Biochemist: The target is a DUF4224 domain-containing protein from Myxococcia: MATLDQIDEAFNANFRQRSGPRQRAKLEALGQGNYRATYDGEKTEFPVREGATEMQLPGITRDPAMRLWEAVRKKRG

The starting nanobody, numbered sequentially along its chain, is: QVQLQESGGGTVQPGGSLKLSCSAAPESFRSFLLVGWFRQAPGQEREFVAGINLRRGSTYYADSVKGRFTISRDNAMNAVYLQMNSVKAEDTAVYYCAAARYIYIDGGVAFAAYWGQGTQVTVSS

Here is the predicted structure of the unmutated complex.
């Protein structure tokens, strides 16, 4: 079972590839397998399915991390 | 910084075999803890296929590929491979190499992932 800490680590490992090594998005559980990531006033929400393993988290969180960074980048111009 | 490059993709018949390669440049994989293969078919999430812990040598496989695919690495840590045997139509996807390591920053360390651009594998008769 994936924990919030594991999801946070996987999301931010992906986020840092695009945003840089010092960047960290805030992860929150919303309930029912839904999560929110927030950075610099932008947010994205994404599901993590029941039964996802830690090994699957990099693949699950990659697209949400890219979406969040793209929103931040467009805001900053 | 580090760029991952996949190669070896193509079209293969069901039941056939294909070997994918991933290289890291300008560095090798020596600085990395984990390397893995993921795949993504249209409209699906990027799913884990196989991984290797470079420190311990342990390997991991998705249930859907156990017994058919093998992850390995060369001795010089210049490449990581995915040997795909007994391929099925459901193996059709873009295959991505991913690698992860700790990096040092102000106030501690961070865990960072790096992805290649992907290589297409199509299983077709």
């Amino acid at each position: 079972m994936a924990t919030l800490d594991q999801i946070d680590e996987a999301f931010n490992a992906n986020f840092r590839q695009r945003s840089g090594p010092r960047q960290r998005a805030k992860l929150e559980a919303l309930g029912q397998g839904n999560y929110r990531a927030t950075y610099d006033g932008e947010k994205t929400e994404f599901p993590v399915r029941e039964g996802a393993t830690e090994m699957q988290l990099p693949g699950i969180t990659r697209d949400p991390a890219m979406r969040l960074w793209e929103a931040v980048r467009k805001k900053r111009g | 910084q580090v760029q991952l490059q996949e190669s070896g993709g193509g079209t293969v018949q069901p039941g056939g075999s294909l070997k994918l390669s991933c290289s890291a440049a300008p560095e090798s994989f020596r600085s990395f803890l984990l390397v893995g293969w993921f795949r993504q078919a249209p409209g699906q999430e990027r799913e884990f296929v196989a991984g290797i812990n470079l420190r311990r040598g342990s390997t991991y496989y998705a249930d859907s590929v156990k017994g058919r695919f093998t992850i390995s690495r060369d001795n010089a840590m210049n490449a990581v491979y995915l040997q795909m045997n007994s391929v099925k139509a459901e193996d059709t996807a873009v295959y991505y190499c991913a690698a992860a390591r700790y990096i040092y920053i102000d106030g501690g360390v961070a865990f960072a992932a790096y992805w290649g651009q992907g290589t297409q594998v199509t299983v077709s008769s």

Structural biologist: The structures and binding effects here, however plausible, are computed rather than measured.

Biochemist: How would you describe the impact of A110L, in the binder's CDR3?

Structural biologist: Strongly negative, the prediction says. The alanine rests against target R16, and with leucine there is no reliable model of the complex, so contacts can't explain the drop. The parent sequence stays.

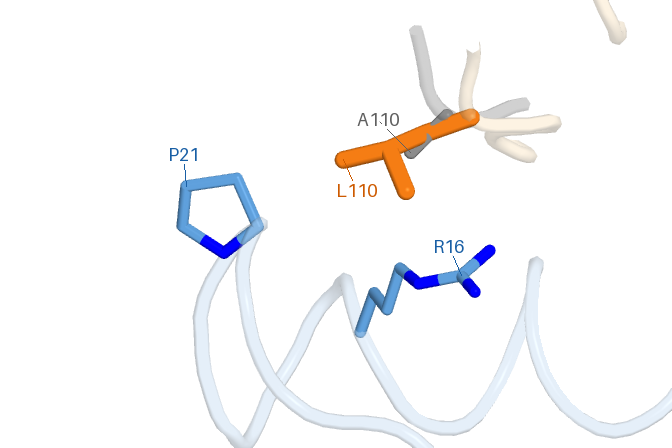
Binder change A110L is shown near R16 and P21, with the old side chain gray, the new one orange and target residues blue. Here and below, any dashes link polar atoms that lie close in one sampled model; the discussion ignores those that don't recur across predictions.

Biochemist: Compare A113K, also in CDR3, with the parent sequence: which binds more tightly?

Structural biologist: The parent, by a wide predicted margin. Binder A113 lies against target A13, and their backbones share a hydrogen bond. The mutant can't be placed with confidence. Such a close approach probably leaves little room for lysine.

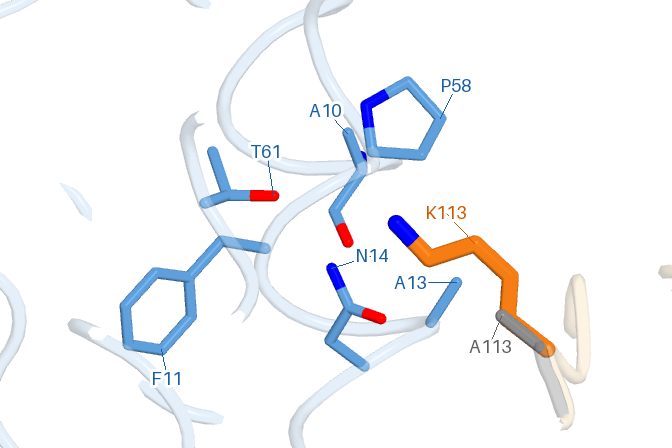
A113K is laid onto the parent's pose near target A10, A13, N14 and P58.

Biochemist: Does F111W reduce binding?

Structural biologist: Yes, it is predicted to. This CDR3 phenylalanine touches target E9 and A13 and makes a backbone hydrogen bond to R16. With tryptophan the binding mode becomes uncertain, perhaps because the larger ring fits poorly against that helix.

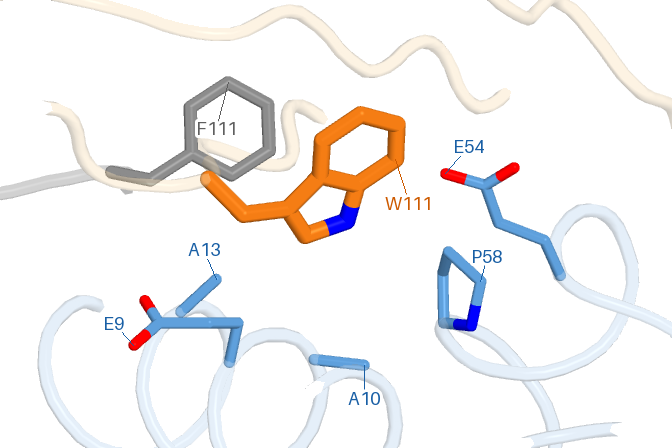
F111W is shown with target E9, A10, A13, E54 and P58.

Biochemist: What is the impact of Y60P/D106E?

Structural biologist: Very negative, going by the prediction. Y60 in CDR2 contacts target M55, while D106 in CDR3 only grazes target R22. No dependable pose emerges for the mutant. Proline removes the ring and could distort the strand, but I can't separate the two changes.

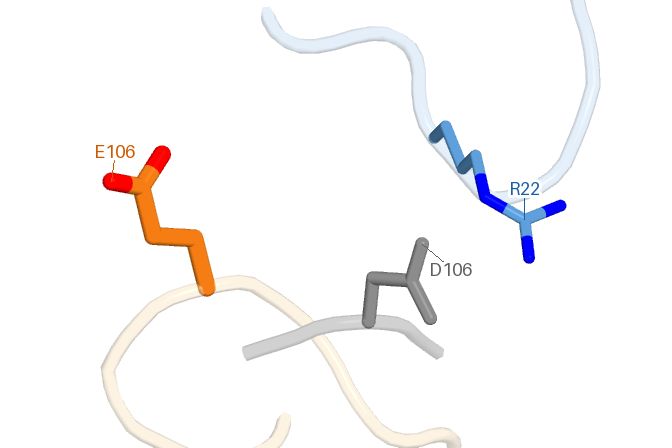
D106E is overlaid on the parent's pose beside target R22.

Biochemist: Which binds more tightly, A98W or the parent sequence?

Structural biologist: A98W is predicted to bind far more tightly. The alanine, at the base of CDR3, has no consistent contact, whereas tryptophan reaches target P58. Aromatic faces pack well against proline rings, so it plausibly fills a nonpolar gap. This mutant becomes the parent sequence.

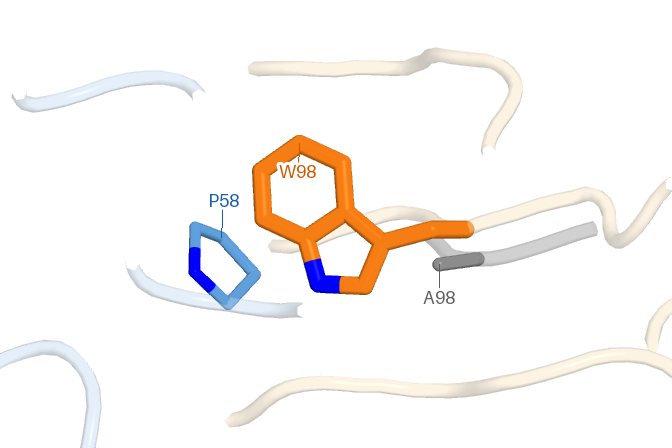
A98W is shown with target P58.

Biochemist: Does Y104L weaken binding?

Structural biologist: No, predicted binding holds. Neither tyrosine nor leucine at this CDR3 position engages the target steadily. With nothing gained, the parent keeps its tyrosine.

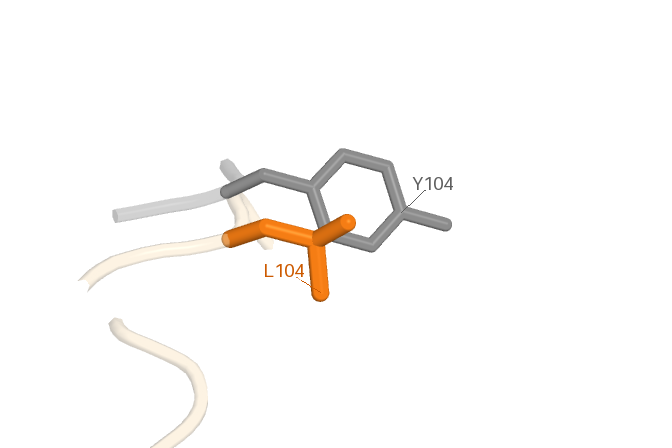
Y104L is shown with no target residue close enough to draw.

Biochemist: How would you describe the effect of I105P/A110L?

Structural biologist: Negative, as modelled. I105 in CDR3 sits against target P21 and R22, but proline merely brushes R22, and binder Y60 loses target M55. L110 touches target R16 and P21, so leucine can be accommodated here. Lost packing or a stiffer loop may be the cost, though neither change is isolated in this parent.

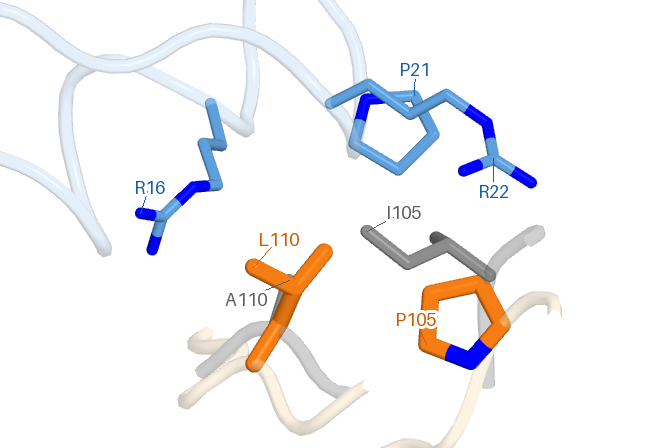
I105P/A110L is shown with target R16, P21 and R22.

Biochemist: Between I105R/D106E and the parent sequence, which binds better?

Structural biologist: The parent is expected to. Arginine trades the isoleucine's packing against target P21 and R22 for a glancing touch on P21, and E106 loses the aspartate's faint contact with R22. A positive charge near that target arginine may be unwelcome, but either change could contribute.

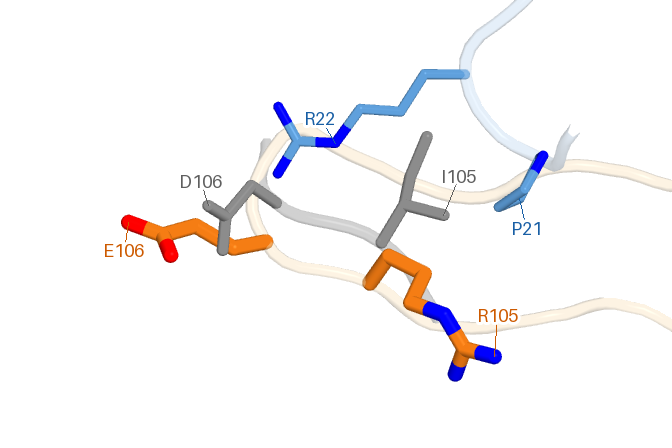
I105R/D106E is shown with target P21 and R22.

Biochemist: Does A113L reduce binding?

Structural biologist: Yes, predicted binding falls sharply. Leucine contacts target A13 and P58, but the pose shifts, and the backbone hydrogen bond to A13 gives way to one with Q17. Binder L34 and W98 pick up target M55, and binder Y102 meets target E9, while the salt bridge from binder E45 to target R49 breaks. The added contacts evidently don't compensate. Together with A113K, this suggests that position 113 must stay small.

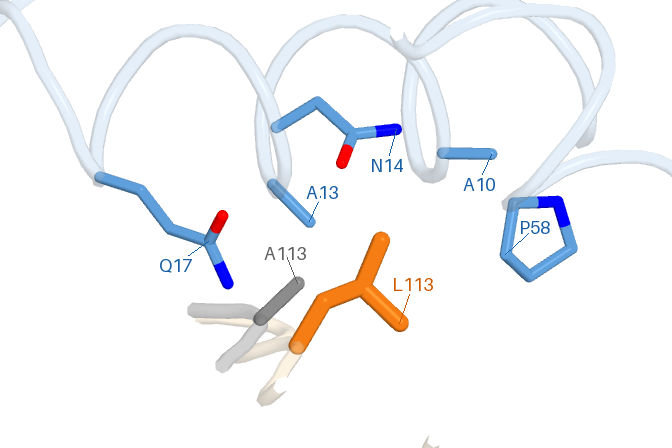
A113L is shown among target A10, A13, N14, Q17 and P58.

Biochemist: What impact does F111L/A112W have?

Structural biologist: Negligible, according to the prediction. L111 preserves the contacts with target E9 and A13 and the backbone bond to R16. Its neighbor A112 hardly reaches target A13, whereas tryptophan spreads over R16, Q17, G20 and P21. Binder A113 also gains target N14. The changes might offset each other, or each might matter little. Neither is carried forward.

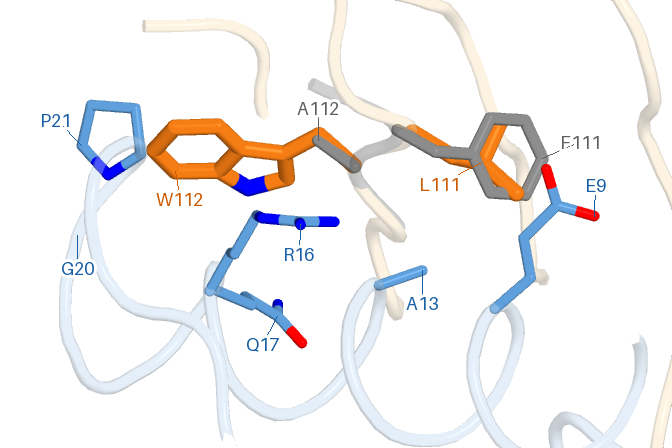
F111L/A112W is shown with target E9, A13, R16, Q17, G20 and P21.

Biochemist: Compare A100Y/A112S with the parent sequence: which binds more tightly?

Structural biologist: The mutant, by prediction. A100 in CDR3 has no stable contact, but tyrosine reaches both A13 and P58, spanning two target helices. S112 only skims target A13, R16 and Q17. Elsewhere, binder W98 gains target M55 and binder A113 gains N14, while binder Y60, A110 and F111 let go of target M55, R16 and A13, respectively. The tyrosine's nonpolar packing is an appealing explanation, but the gain belongs to the pair, and both join W98 in the parent sequence.

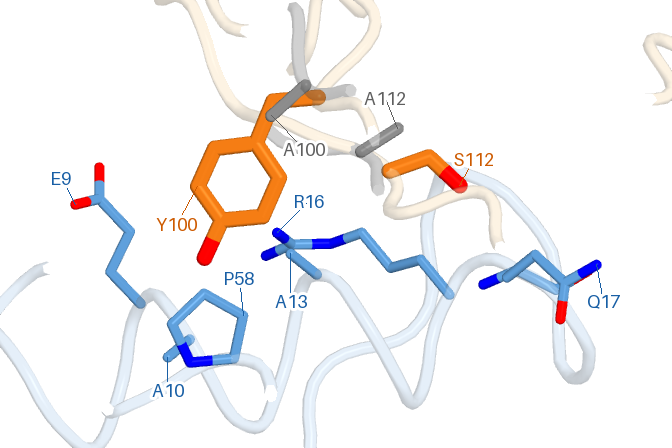
A100Y/A112S is shown with target E9, A10, A13, R16, Q17 and P58.

Biochemist: Does I103P lower binding?

Structural biologist: Yes, the computed loss is large. I103 in CDR3 leans on target P21, and the proline mutant has no trustworthy placement. Proline shortens the side chain's reach and restricts the backbone, either of which might unsettle the loop.

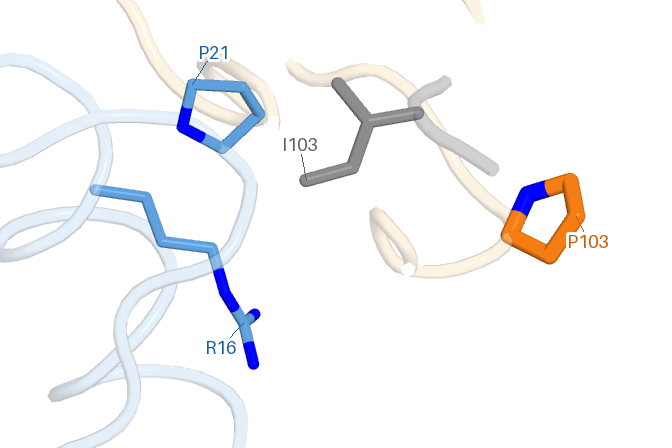
I103P is laid onto the parent's pose near target R16 and P21.

Biochemist: How does Y104L affect binding in the current parent sequence?

Structural biologist: Negligibly, the model suggests again. Neither residue holds a target contact, and although binder E45 gains one with target I60, it brings no clear benefit. The tyrosine stays.

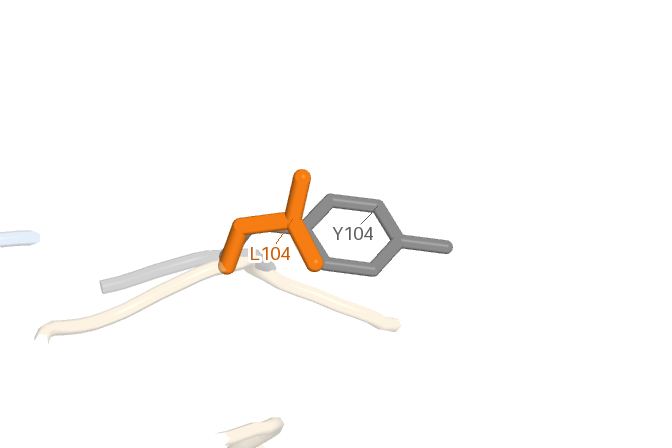
Y104L appears without target residues, as none lies close enough.

Biochemist: Which is the tighter binder, L33Y in CDR1 or the parent sequence?

Structural biologist: Neither; they look equivalent in the predictions. Leucine makes no lasting contact with the target, and the larger tyrosine finds none either, so the parent is unchanged.

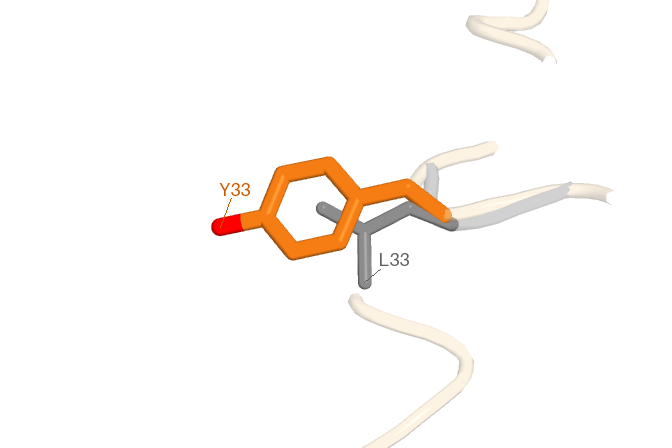
L33Y is shown with no target residue near enough to include.

Biochemist: Does L54W, in CDR2, reduce binding?

Structural biologist: Yes, it is expected to. Neither side chain touches the target consistently, so the effect seems indirect. Binder W98 loses target M55 and binder Y100 loses P58, while binder E45 and A110 gain target I60 and R16, respectively. Loosened aromatic packing may be the cost, but the contacts don't show how position 54 causes it.

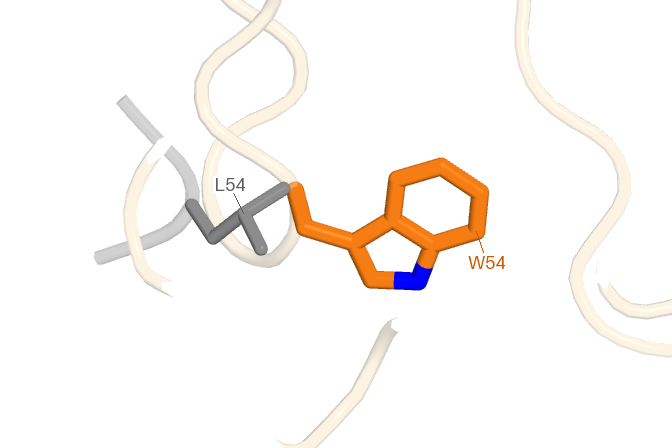
L54W is shown with no target residue within drawing range.

Biochemist: How would you describe the impact of W98R?

Structural biologist: Strongly negative, as computed. The binder's tryptophan covers target M55 and P58, and with arginine no convincing complex emerges. Alanine also does far worse than tryptophan here, so I infer that this patch needs a broad nonpolar surface, which neither a methyl group nor a long charged chain supplies.

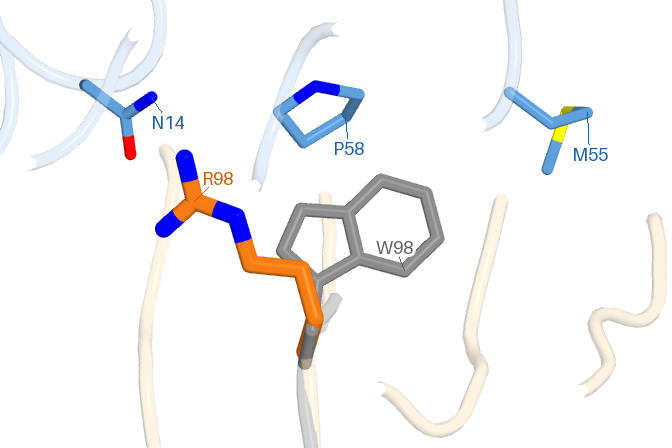
W98R is overlaid on the parent's pose near target N14, M55 and P58.

Biochemist: Which design comes out best overall?

Structural biologist: A98W/A100Y/A112S, which has a confidently modelled interface and is predicted to bind far better than the starting nanobody: QVQLQESGGGTVQPGGSLKLSCSAAPESFRSFLLVGWFRQAPGQEREFVAGINLRRGSTYYADSVKGRFTISRDNAMNAVYLQMNSVKAEDTAVYYCWAYRYIYIDGGVAFSAYWGQGTQVTVSS

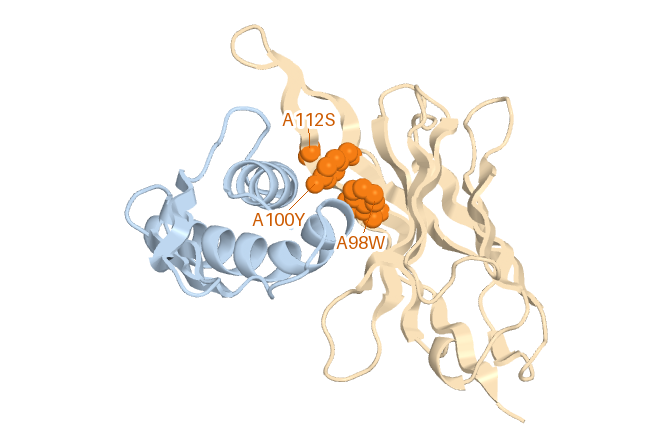
The whole final complex is shown with the target pale blue, the binder pale orange and the side chains from A98W/A100Y/A112S as orange spheres.

Biochemist: What does this target want from a binder?

Structural biologist: The predictions favor aromatic side chains over the nonpolar patch formed by target M55, P58 and A13. Binder W98 has the clearest support, while Y100 is supported only together with S112. They also favor a small residue at binder 113, whose backbone bonds to target A13, and keeping I103 against target P21. Binder F111 contacts target E9 and makes a backbone bond to R16; leucine is tolerated there alongside A112W.

The framework contributes too, though no mutant probes it. Binder F38 and F48 together cover target M55, Q56, P58 and G59, and binder E45 pairs with target R49. Binder W115 hydrogen-bonds to target N14 and lies against P58, G59 and R62. Binder R46 also touches R62, despite their like charges.

The predictions argue against bulk at binder 113, arginine at 98, tryptophan at 54 or 111, proline at 103 and leucine at 110, as well as the paired changes that replace Y60 or I105. The swaps at 33 and 104 offer nothing. What they favor is filling the space around target P58 while preserving the close backbone contact with A13.